The target was a histidine kinase from Lysobacter.

Target sequence (possibly a single domain): MSVPLDDATERQWRHGLRNELNVITMAVSTALAMLDHGAEPERIREHLKRAEAGCKRCRTMVMDPRDAAEHP

Starting nanobody binder, numbered sequentially along the chain: QVQLQESGGGLVQAGGSLRLSCAASGRIFSLENAGWYRQAPGKEREFVATIDSDGEAYYADSVKGRFTISRDNAKNTVYLQMNSLKPEDTAVYYCAALIRVPLGGGRNSREYFYWGQGTQVTVSS

Folding the sequences together gives this model.
Amino acid sequence: MSVPLDDATERQWRHGLRNELNVITMAVSTALAMLDHGAEPERIREHLKRAEAGCKRCRTMVMDPRDAAEHP
Amino acid sequence: QVQLQESGGGLVQAGGSLRLSCAASGRIFSLENAGWYRQAPGKEREFVATIDSDGEAYYADSVKGRFTISRDNAKNTVYLQMNSLKPEDTAVYYCAALIRVPLGGGRNSREYFYWGQGTQVTVSS
Repeated sequence: MSVPLDDATERQWRHGLRNELNVITMAVSTALAMLDHGAEPERIREHLKRAEAGCKRCRTMVMDPRDAAEHP
Repeated sequence: QVQLQESGGGLVQAGGSLRLSCAASGRIFSLENAGWYRQAPGKEREFVATIDSDGEAYYADSVKGRFTISRDNAKNTVYLQMNSLKPEDTAVYYCAALIRVPLGGGRNSREYFYWGQGTQVTVSS
């Protein structure tokens, strides 16, 4: 866990992390727009749960970068 | 690999209309949430519209009533119909989507985020 990533592994890890951040951003953008439209709370909740799941995956990727780079 | 390809941008006069298309290609199970974002010179990329897997659409205040997002699941394509265009709508428009793709050879799948490469929309006065 404490071994530094090599260049190729770091690029894959960064790509994966960027993907998760984009998932979170899109889910939050959607939920915010849904609030402005008065959408049903259940539909808003679904997108917020998607954002929460993305956050958890980001946390995991930060804690175990080598494994995250191998499962992009 | 999975890619999003935008088309339909161009130069149009104020008050005009354009229809953008965004086709997903590659091996995919489903197009989940999709949307359009835009980036004007010197500004950050901003939300324009989103459409969920049930076909419900949501818009930024600045485009409500003028833009319509829609989807054709059979073609894995998302559209943005832009009417009553204003010079302020000038930007690079990016398609974005959450796409469920197969993992390996089994039934396992995972949802990934994709950007398109962007298409320029220029609205002249």

All structures and effects on binding described here were computed, and are plausible estimates rather than measurements.

## Mutant 1: Phe113→Leu

In the binder's CDR3, Phe113 rested against target Asn22, Val23 and Met26, and its backbone hydrogen-bonded to target Asn19. Per the predictions, Phe113→Leu appeared to compromise binding severely relative to the starting design. The mutant could not be placed reliably on the target, suggesting that a smaller, branched side chain could not replace the flat ring.

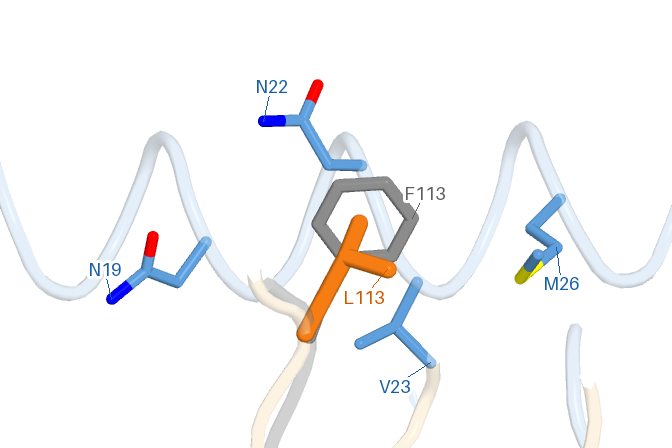
Phe113→Leu, with the old side chain in gray, the new one in orange and target Asn19, Asn22, Val23 and Met26 in blue. Only one of the repeated predictions is pictured each time, with dashes for its possible hydrogen bonds; a bond that most other predictions lack is treated as absent in the text.

## Mutant 2: Ala97→Tyr and Tyr112→Arg

In CDR3, Ala97 grazed target Met26, while Tyr112 lay against target Asn19 and Pro72 and hydrogen-bonded to the latter's backbone. Benchmarked against the starting design, this mutant ranked higher for predicted binding and became the running best.

Tyr97 made no lasting target contact, and Arg112 only brushed Asn19 and Pro72. Elsewhere, binder Glu32 gained a salt bridge to target Arg50, binder Asp52 hydrogen-bonded to target His47, and binder Ala96 replaced Leu98 against target Met26. The benefit may thus have been indirect, and neither edit could be credited alone.

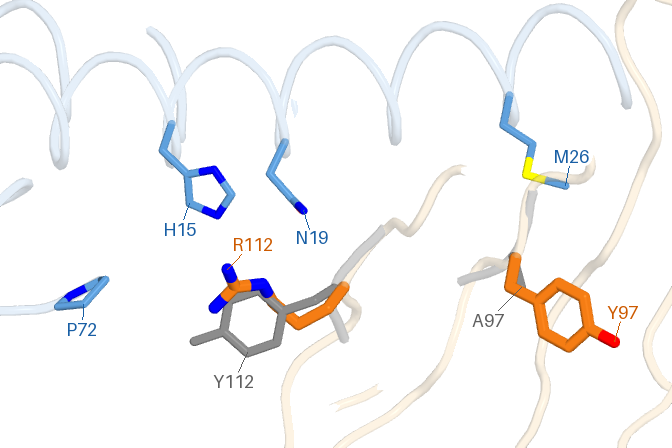
Ala97→Tyr and Tyr112→Arg, with target His15, Asn19, Met26 and Pro72.

## Mutant 3: Phe113→Asn

Binder Phe113 still covered target Asn22, Val23 and Met26. Set against the running best, the Phe113→Asn mutant was predicted to bind more weakly. Asn113 kept the first two contacts but lost Met26 and the backbone bond to target Asn19. A small polar amide was probably a poor partner for the hydrophobic methionine.

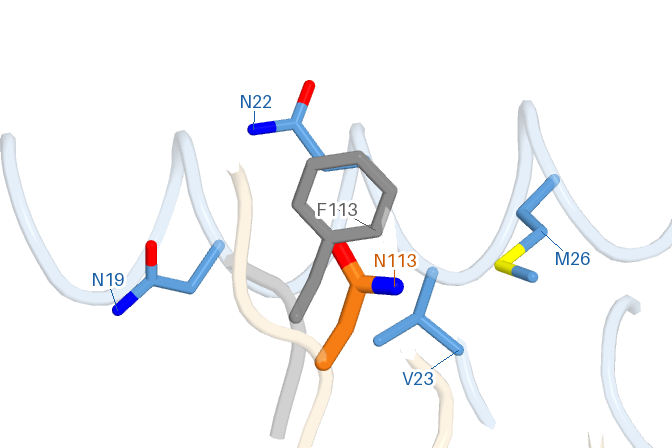
Phe113→Asn, with target Asn19, Asn22, Val23 and Met26.

## Mutant 4: Glu56→Tyr and Arg110→Ser

Glu56 in CDR2 lay against target Arg43. Arg110 in CDR3 formed a salt bridge with target Glu20 and a hydrogen bond to the backbone of target Pro72. In the modelling, the edits appeared to compromise binding. Tyr56 stayed against Arg43, but Ser110 had no steady partner. Losing the salt bridge was a plausible cause, although the edit at 56 may also have contributed.

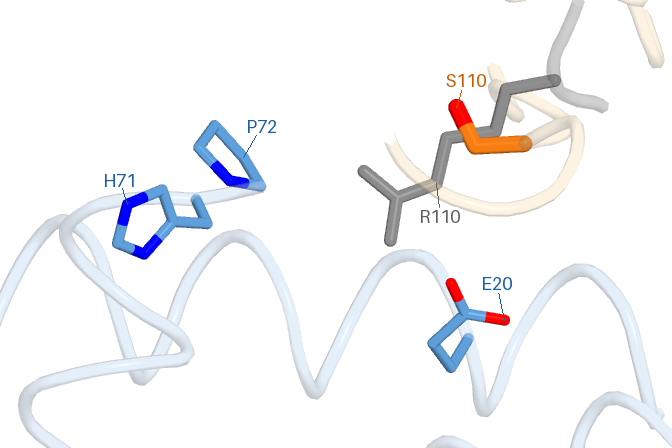
Arg110→Ser, with target Glu20, His71 and Pro72.

## Mutant 5: Phe113→Trp

This edit enlarged the CDR3 ring that sat on target Asn22, Val23 and Met26. Benchmarked against the running best, the mutant ranked far lower for predicted binding. No dependable binding mode emerged. Aromatic character alone seemed insufficient, perhaps because the bulkier indole fitted this stretch of helix poorly.

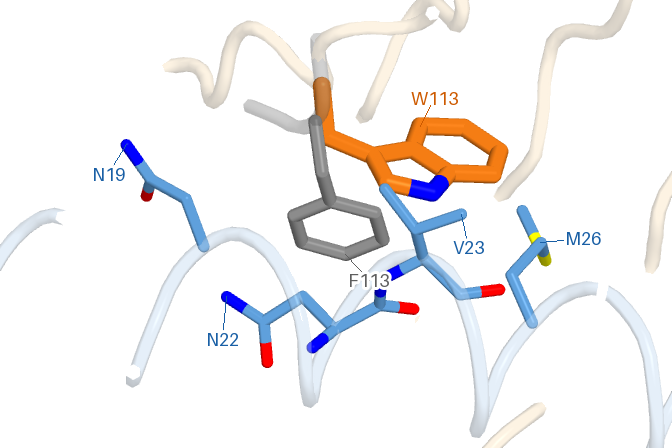
Phe113→Trp, with target Asn19, Asn22, Val23 and Met26.

## Mutant 6: Arg112→Pro and Phe113→Leu

Binder Arg112 lightly touched target Asn19 and Pro72, beside the contacts of Phe113 with the target helix. Compared with the running best, the double mutant was expected to bind far more weakly. Its position on the target was uncertain. Proline may have distorted the loop, but the leucine, already unfavorable in the starting design, could have sufficed.

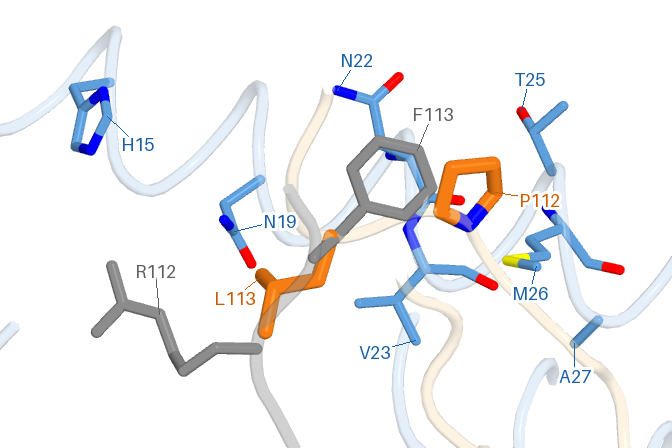
Arg112→Pro and Phe113→Leu overlaid on the earlier design's pose, with target residues including Asn19, Asn22, Val23 and Met26.

## Mutant 7: Arg110→Gln and Arg112→Pro

Binder Arg110 engaged target Glu20 and Pro72, whereas Arg112 made only glancing contacts. Per the predictions, replacing both appeared to compromise binding severely. No reliable complex was obtained. Glutamine cannot form a salt bridge and proline restricts the backbone, so either could have unsettled CDR3.

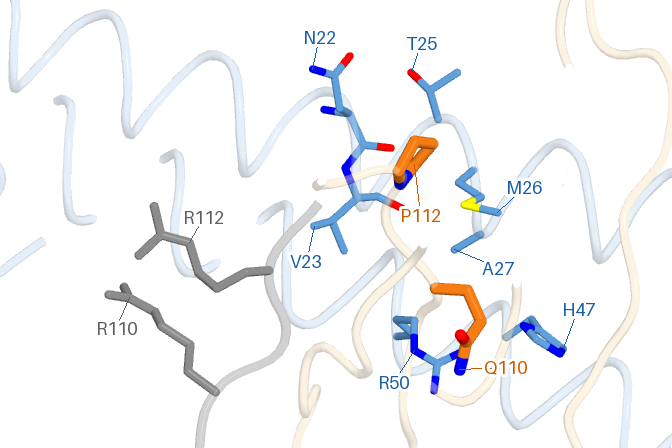
Arg110→Gln and Arg112→Pro overlaid on the earlier design's pose, with target residues including Val23, Met26, His47 and Arg50.

## Mutant 8: Phe113→Leu

Leucine alone again replaced the ring covering target Asn22, Val23 and Met26, now in the binder carrying Tyr97 and Arg112. Benchmarked against the running best, it ranked far lower for predicted binding. The pose was again unresolved, so the proline was not needed to explain mutant 6.

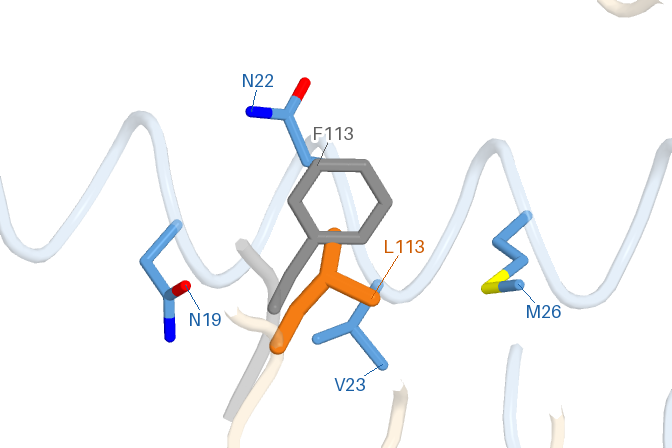
Phe113→Leu, with target Asn19, Asn22, Val23 and Met26.

## Mutant 9: Ala34→Trp

Ala34 in CDR1 made only marginal contact with target Met26. Set against the running best, the Ala34→Trp mutant was predicted to bind more tightly, and the edit was carried forward with Tyr97 and Arg112.

Trp34 itself still only grazed Met26. However, binder Leu98 returned to that methionine, binder Glu32 added packing against target Arg50, and binder Asn33 moved its hydrogen bond from target Thr30 to Arg50. Hydrogen bonds from binder Thr50 and Asp52 to target Thr30 and His47 were lost. The large ring probably acted by repositioning its neighbors.

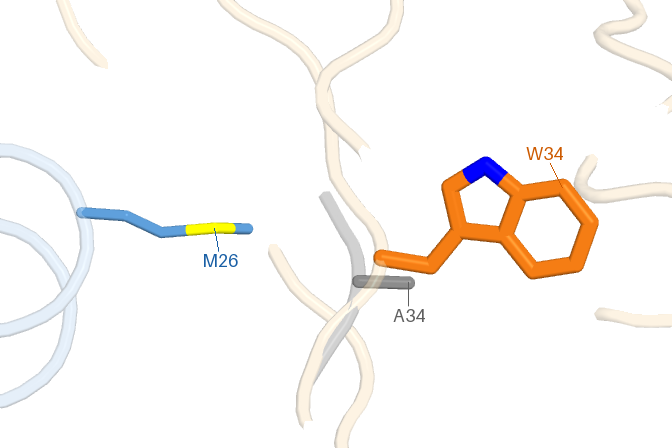
Ala34→Trp, with target Met26.

## Mutant 10: Glu32→Tyr

Glu32 in CDR1 lay along target Arg50 and formed a salt bridge with it. In the modelling, Glu32→Tyr appeared to compromise binding severely. The mutant found no well-defined position, probably because a bulky neutral ring could not replace the charge pairing.

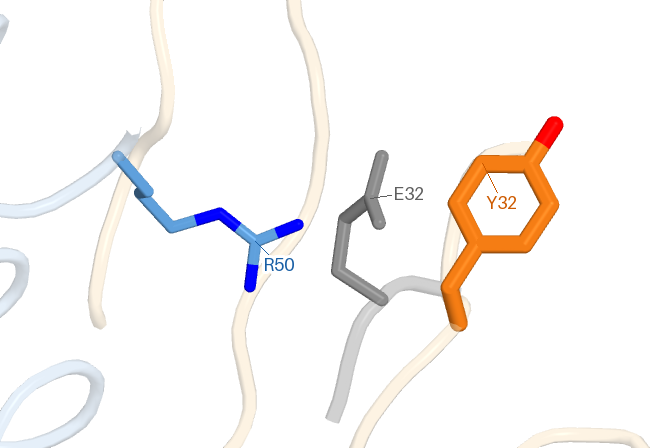
Glu32→Tyr overlaid on the earlier design's pose, with target Arg50.

## Mutant 11: Glu56→Ser

Binder Glu56 now only skimmed target Arg43. Benchmarked against the running best, Glu56→Ser ranked lower for predicted binding. Ser56 had no stable contact, binder Asn33 switched back from target Arg50 to Thr30, and binder Leu98 left target Met26. The faint original contact explained little, but negative charge near Arg43 may have helped, consistent with mutant 4.

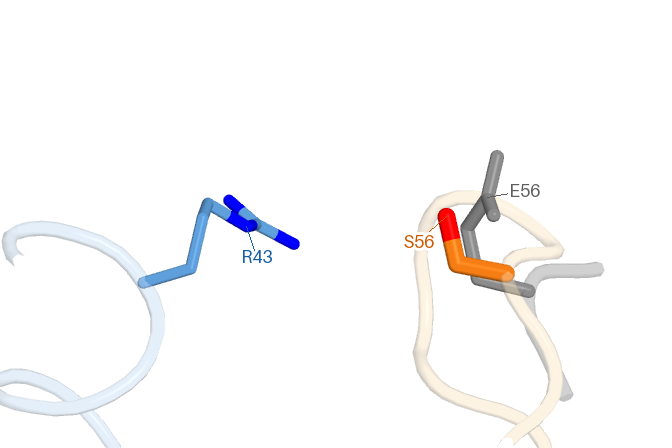
Glu56→Ser, with target Arg43.

## Mutant 12: Glu32→Gln and Asn33→Thr

Both CDR1 residues held target Arg50, Glu32 by a salt bridge and Asn33 by a hydrogen bond, and Asn33 also touched target Met26. Compared with the running best, the mutant was expected to bind far more weakly. Thr33 kept the methionine contact, but neither new residue engaged Arg50. As in mutant 10, releasing this arginine was the likely cost.

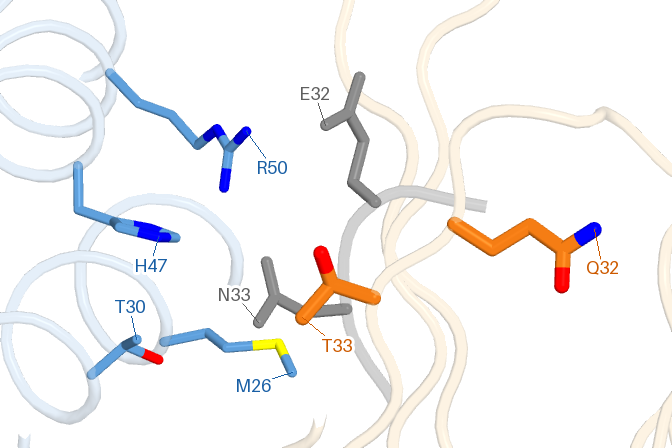
Glu32→Gln and Asn33→Thr, with target Met26, Thr30, His47 and Arg50.

## Mutant 13: Asp52→Glu and Phe113→Trp

Asp52 in CDR2 formed a salt bridge with target Arg43, while binder Phe113 contacted target Asn19, Asn22 and Met26. Per the predictions, the pair appeared to compromise binding severely. Glu52 kept the bridge and added contacts with target Met34 and His47. Trp113 lay on target Val23 and Met26 without the bond to Asn19, and binder Glu32 lost target Arg50. Given mutant 5, tryptophan was the likelier cause.

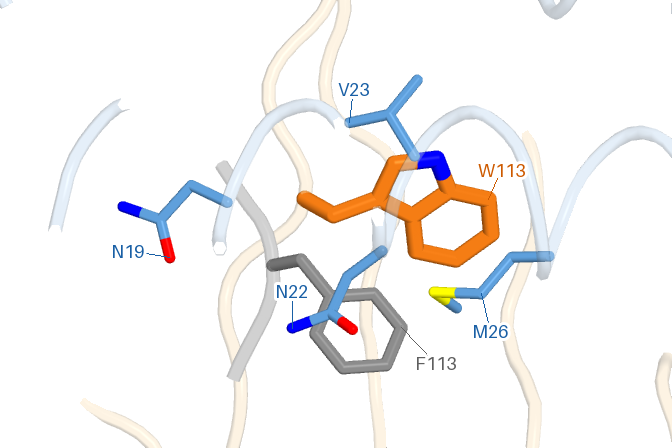
Phe113→Trp, with target Asn19, Asn22, Val23 and Met26.

## Mutant 14: Leu98→Val and Arg112→Pro

In CDR3, Leu98 spanned target Met26 and Arg50, and Arg112 brushed target Asn19 and Pro72. Benchmarked against the running best, the mutant ranked far lower for predicted binding. It could not be positioned with confidence. Valine may have been too short to reach both partners, or proline may have strained the loop.

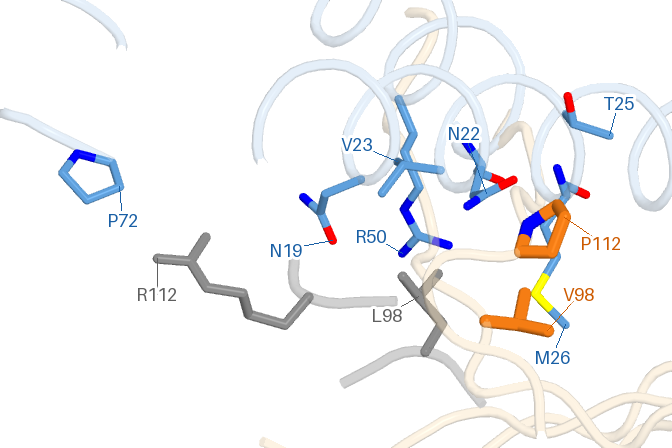
Leu98→Val and Arg112→Pro overlaid on the earlier design's pose, with target residues including Asn19, Met26, Arg50 and Pro72.

## Mutant 15: Gly35→Leu and Thr50→Glu

Gly35 in CDR1 just reached target Met26, and Thr50 in CDR2 rested on target Thr30. Set against the running best, the mutant was predicted to bind far more weakly. No trustworthy pose resulted. Crowding by leucine or burial of an unpaired charge could each have been responsible.

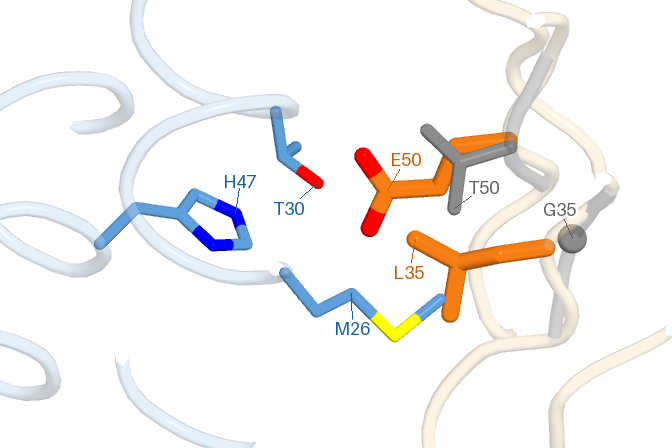
Gly35→Leu and Thr50→Glu overlaid on the earlier design's pose, with target Met26, Thr30 and His47.

## Mutant 16: Trp34→Tyr and Asp54→Leu

Binder Trp34 grazed target Met26, and Asp54 in CDR2 formed a salt bridge with target Arg43. In the modelling, these edits appeared to compromise binding severely. Tyr34 kept the light contact, Leu54 scarcely reached Arg43, and binder Leu98 lost Met26. Both the missing charge and the smaller ring may have mattered.

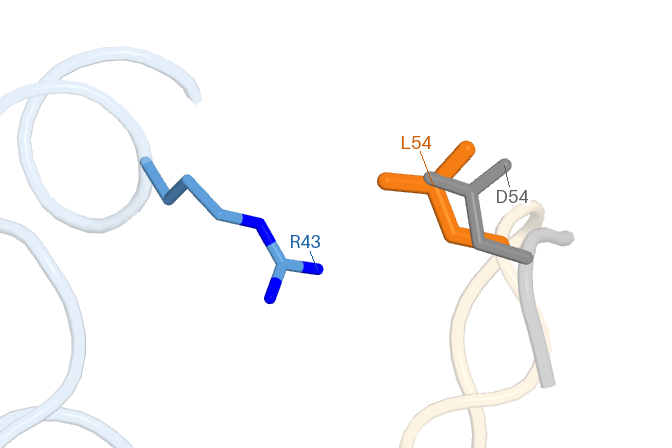
Asp54→Leu, with target Arg43.

## Mutant 17: Leu98→Arg and Arg110→Glu

Binder Leu98 contacted target Met26 and Arg50, while binder Arg110 now lay against target Arg57 despite their like charges. Benchmarked against the running best, the mutant ranked far lower for predicted binding. Its placement was unresolved. Glu110 might have suited Arg57, but Arg98 would have put positive charge beside Arg50, possibly outweighing any gain.

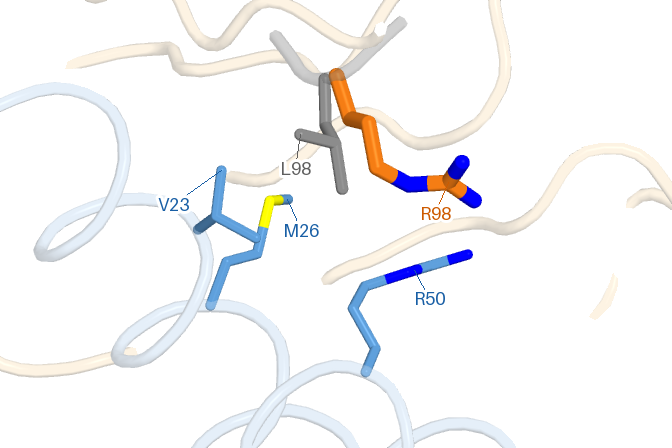
Leu98→Arg overlaid on the earlier design's pose, with target Val23, Met26 and Arg50.

## Mutant 18: Thr50→Met and Tyr59→His

In CDR2, Thr50 sat against target Thr30 and Tyr59 against target His37. Compared with the running best, the mutant was expected to bind far more weakly. Met50 kept its contact, but His59 hardly reached His37, and binder Asn33 and Trp115 lost hydrogen bonds to target Arg50 and Asn22. The longer methionine or the smaller ring may have shifted the binder.

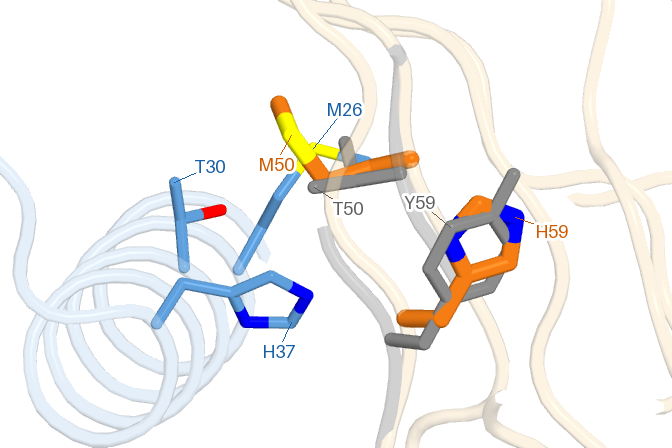
Thr50→Met and Tyr59→His, with target Met26, Thr30 and His37.

## The overall best design

Mutant 9, carrying Ala34→Trp, Ala97→Tyr and Tyr112→Arg, was the overall best. It ranked far above the starting design for predicted binding, and its interface was modelled with confidence.

Final sequence: QVQLQESGGGLVQAGGSLRLSCAASGRIFSLENWGWYRQAPGKEREFVATIDSDGEAYYADSVKGRFTISRDNAKNTVYLQMNSLKPEDTAVYYCAYLIRVPLGGGRNSRERFYWGQGTQVTVSS

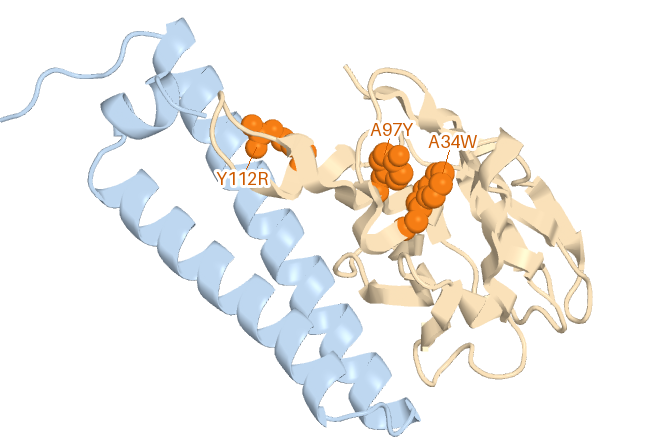
The final complex, with the target in pale blue, the binder in pale orange and side chains that differ from the start as orange spheres.

## What the target wanted from a binder

The predictions favored phenylalanine at binder position 113, against target Asn22 and Met26, and supported keeping hydrophobic Leu98 between target Met26 and Arg50. They also favored acidic binder residues facing the target's arginines: Glu32, assisted by Asn33, at Arg50, and Asp52, Asp54 and Glu56 around Arg43. Binder Phe47, Thr50, Tyr58 and Tyr59 covered the target helix from Ser29 to His37. The predicted gains came from residues with little direct contact, namely Trp34 and the Tyr97 and Arg112 pair, which probably arranged their neighbors.

The predictions argued against leucine, asparagine or tryptophan at binder position 113 and against removing the acids at 32 or 56. Proline at 112, larger residues at 35 or 50, and the replacements at 54, 59, 98 and 110 were also disfavored, though less certainly, because each was tested only alongside another edit.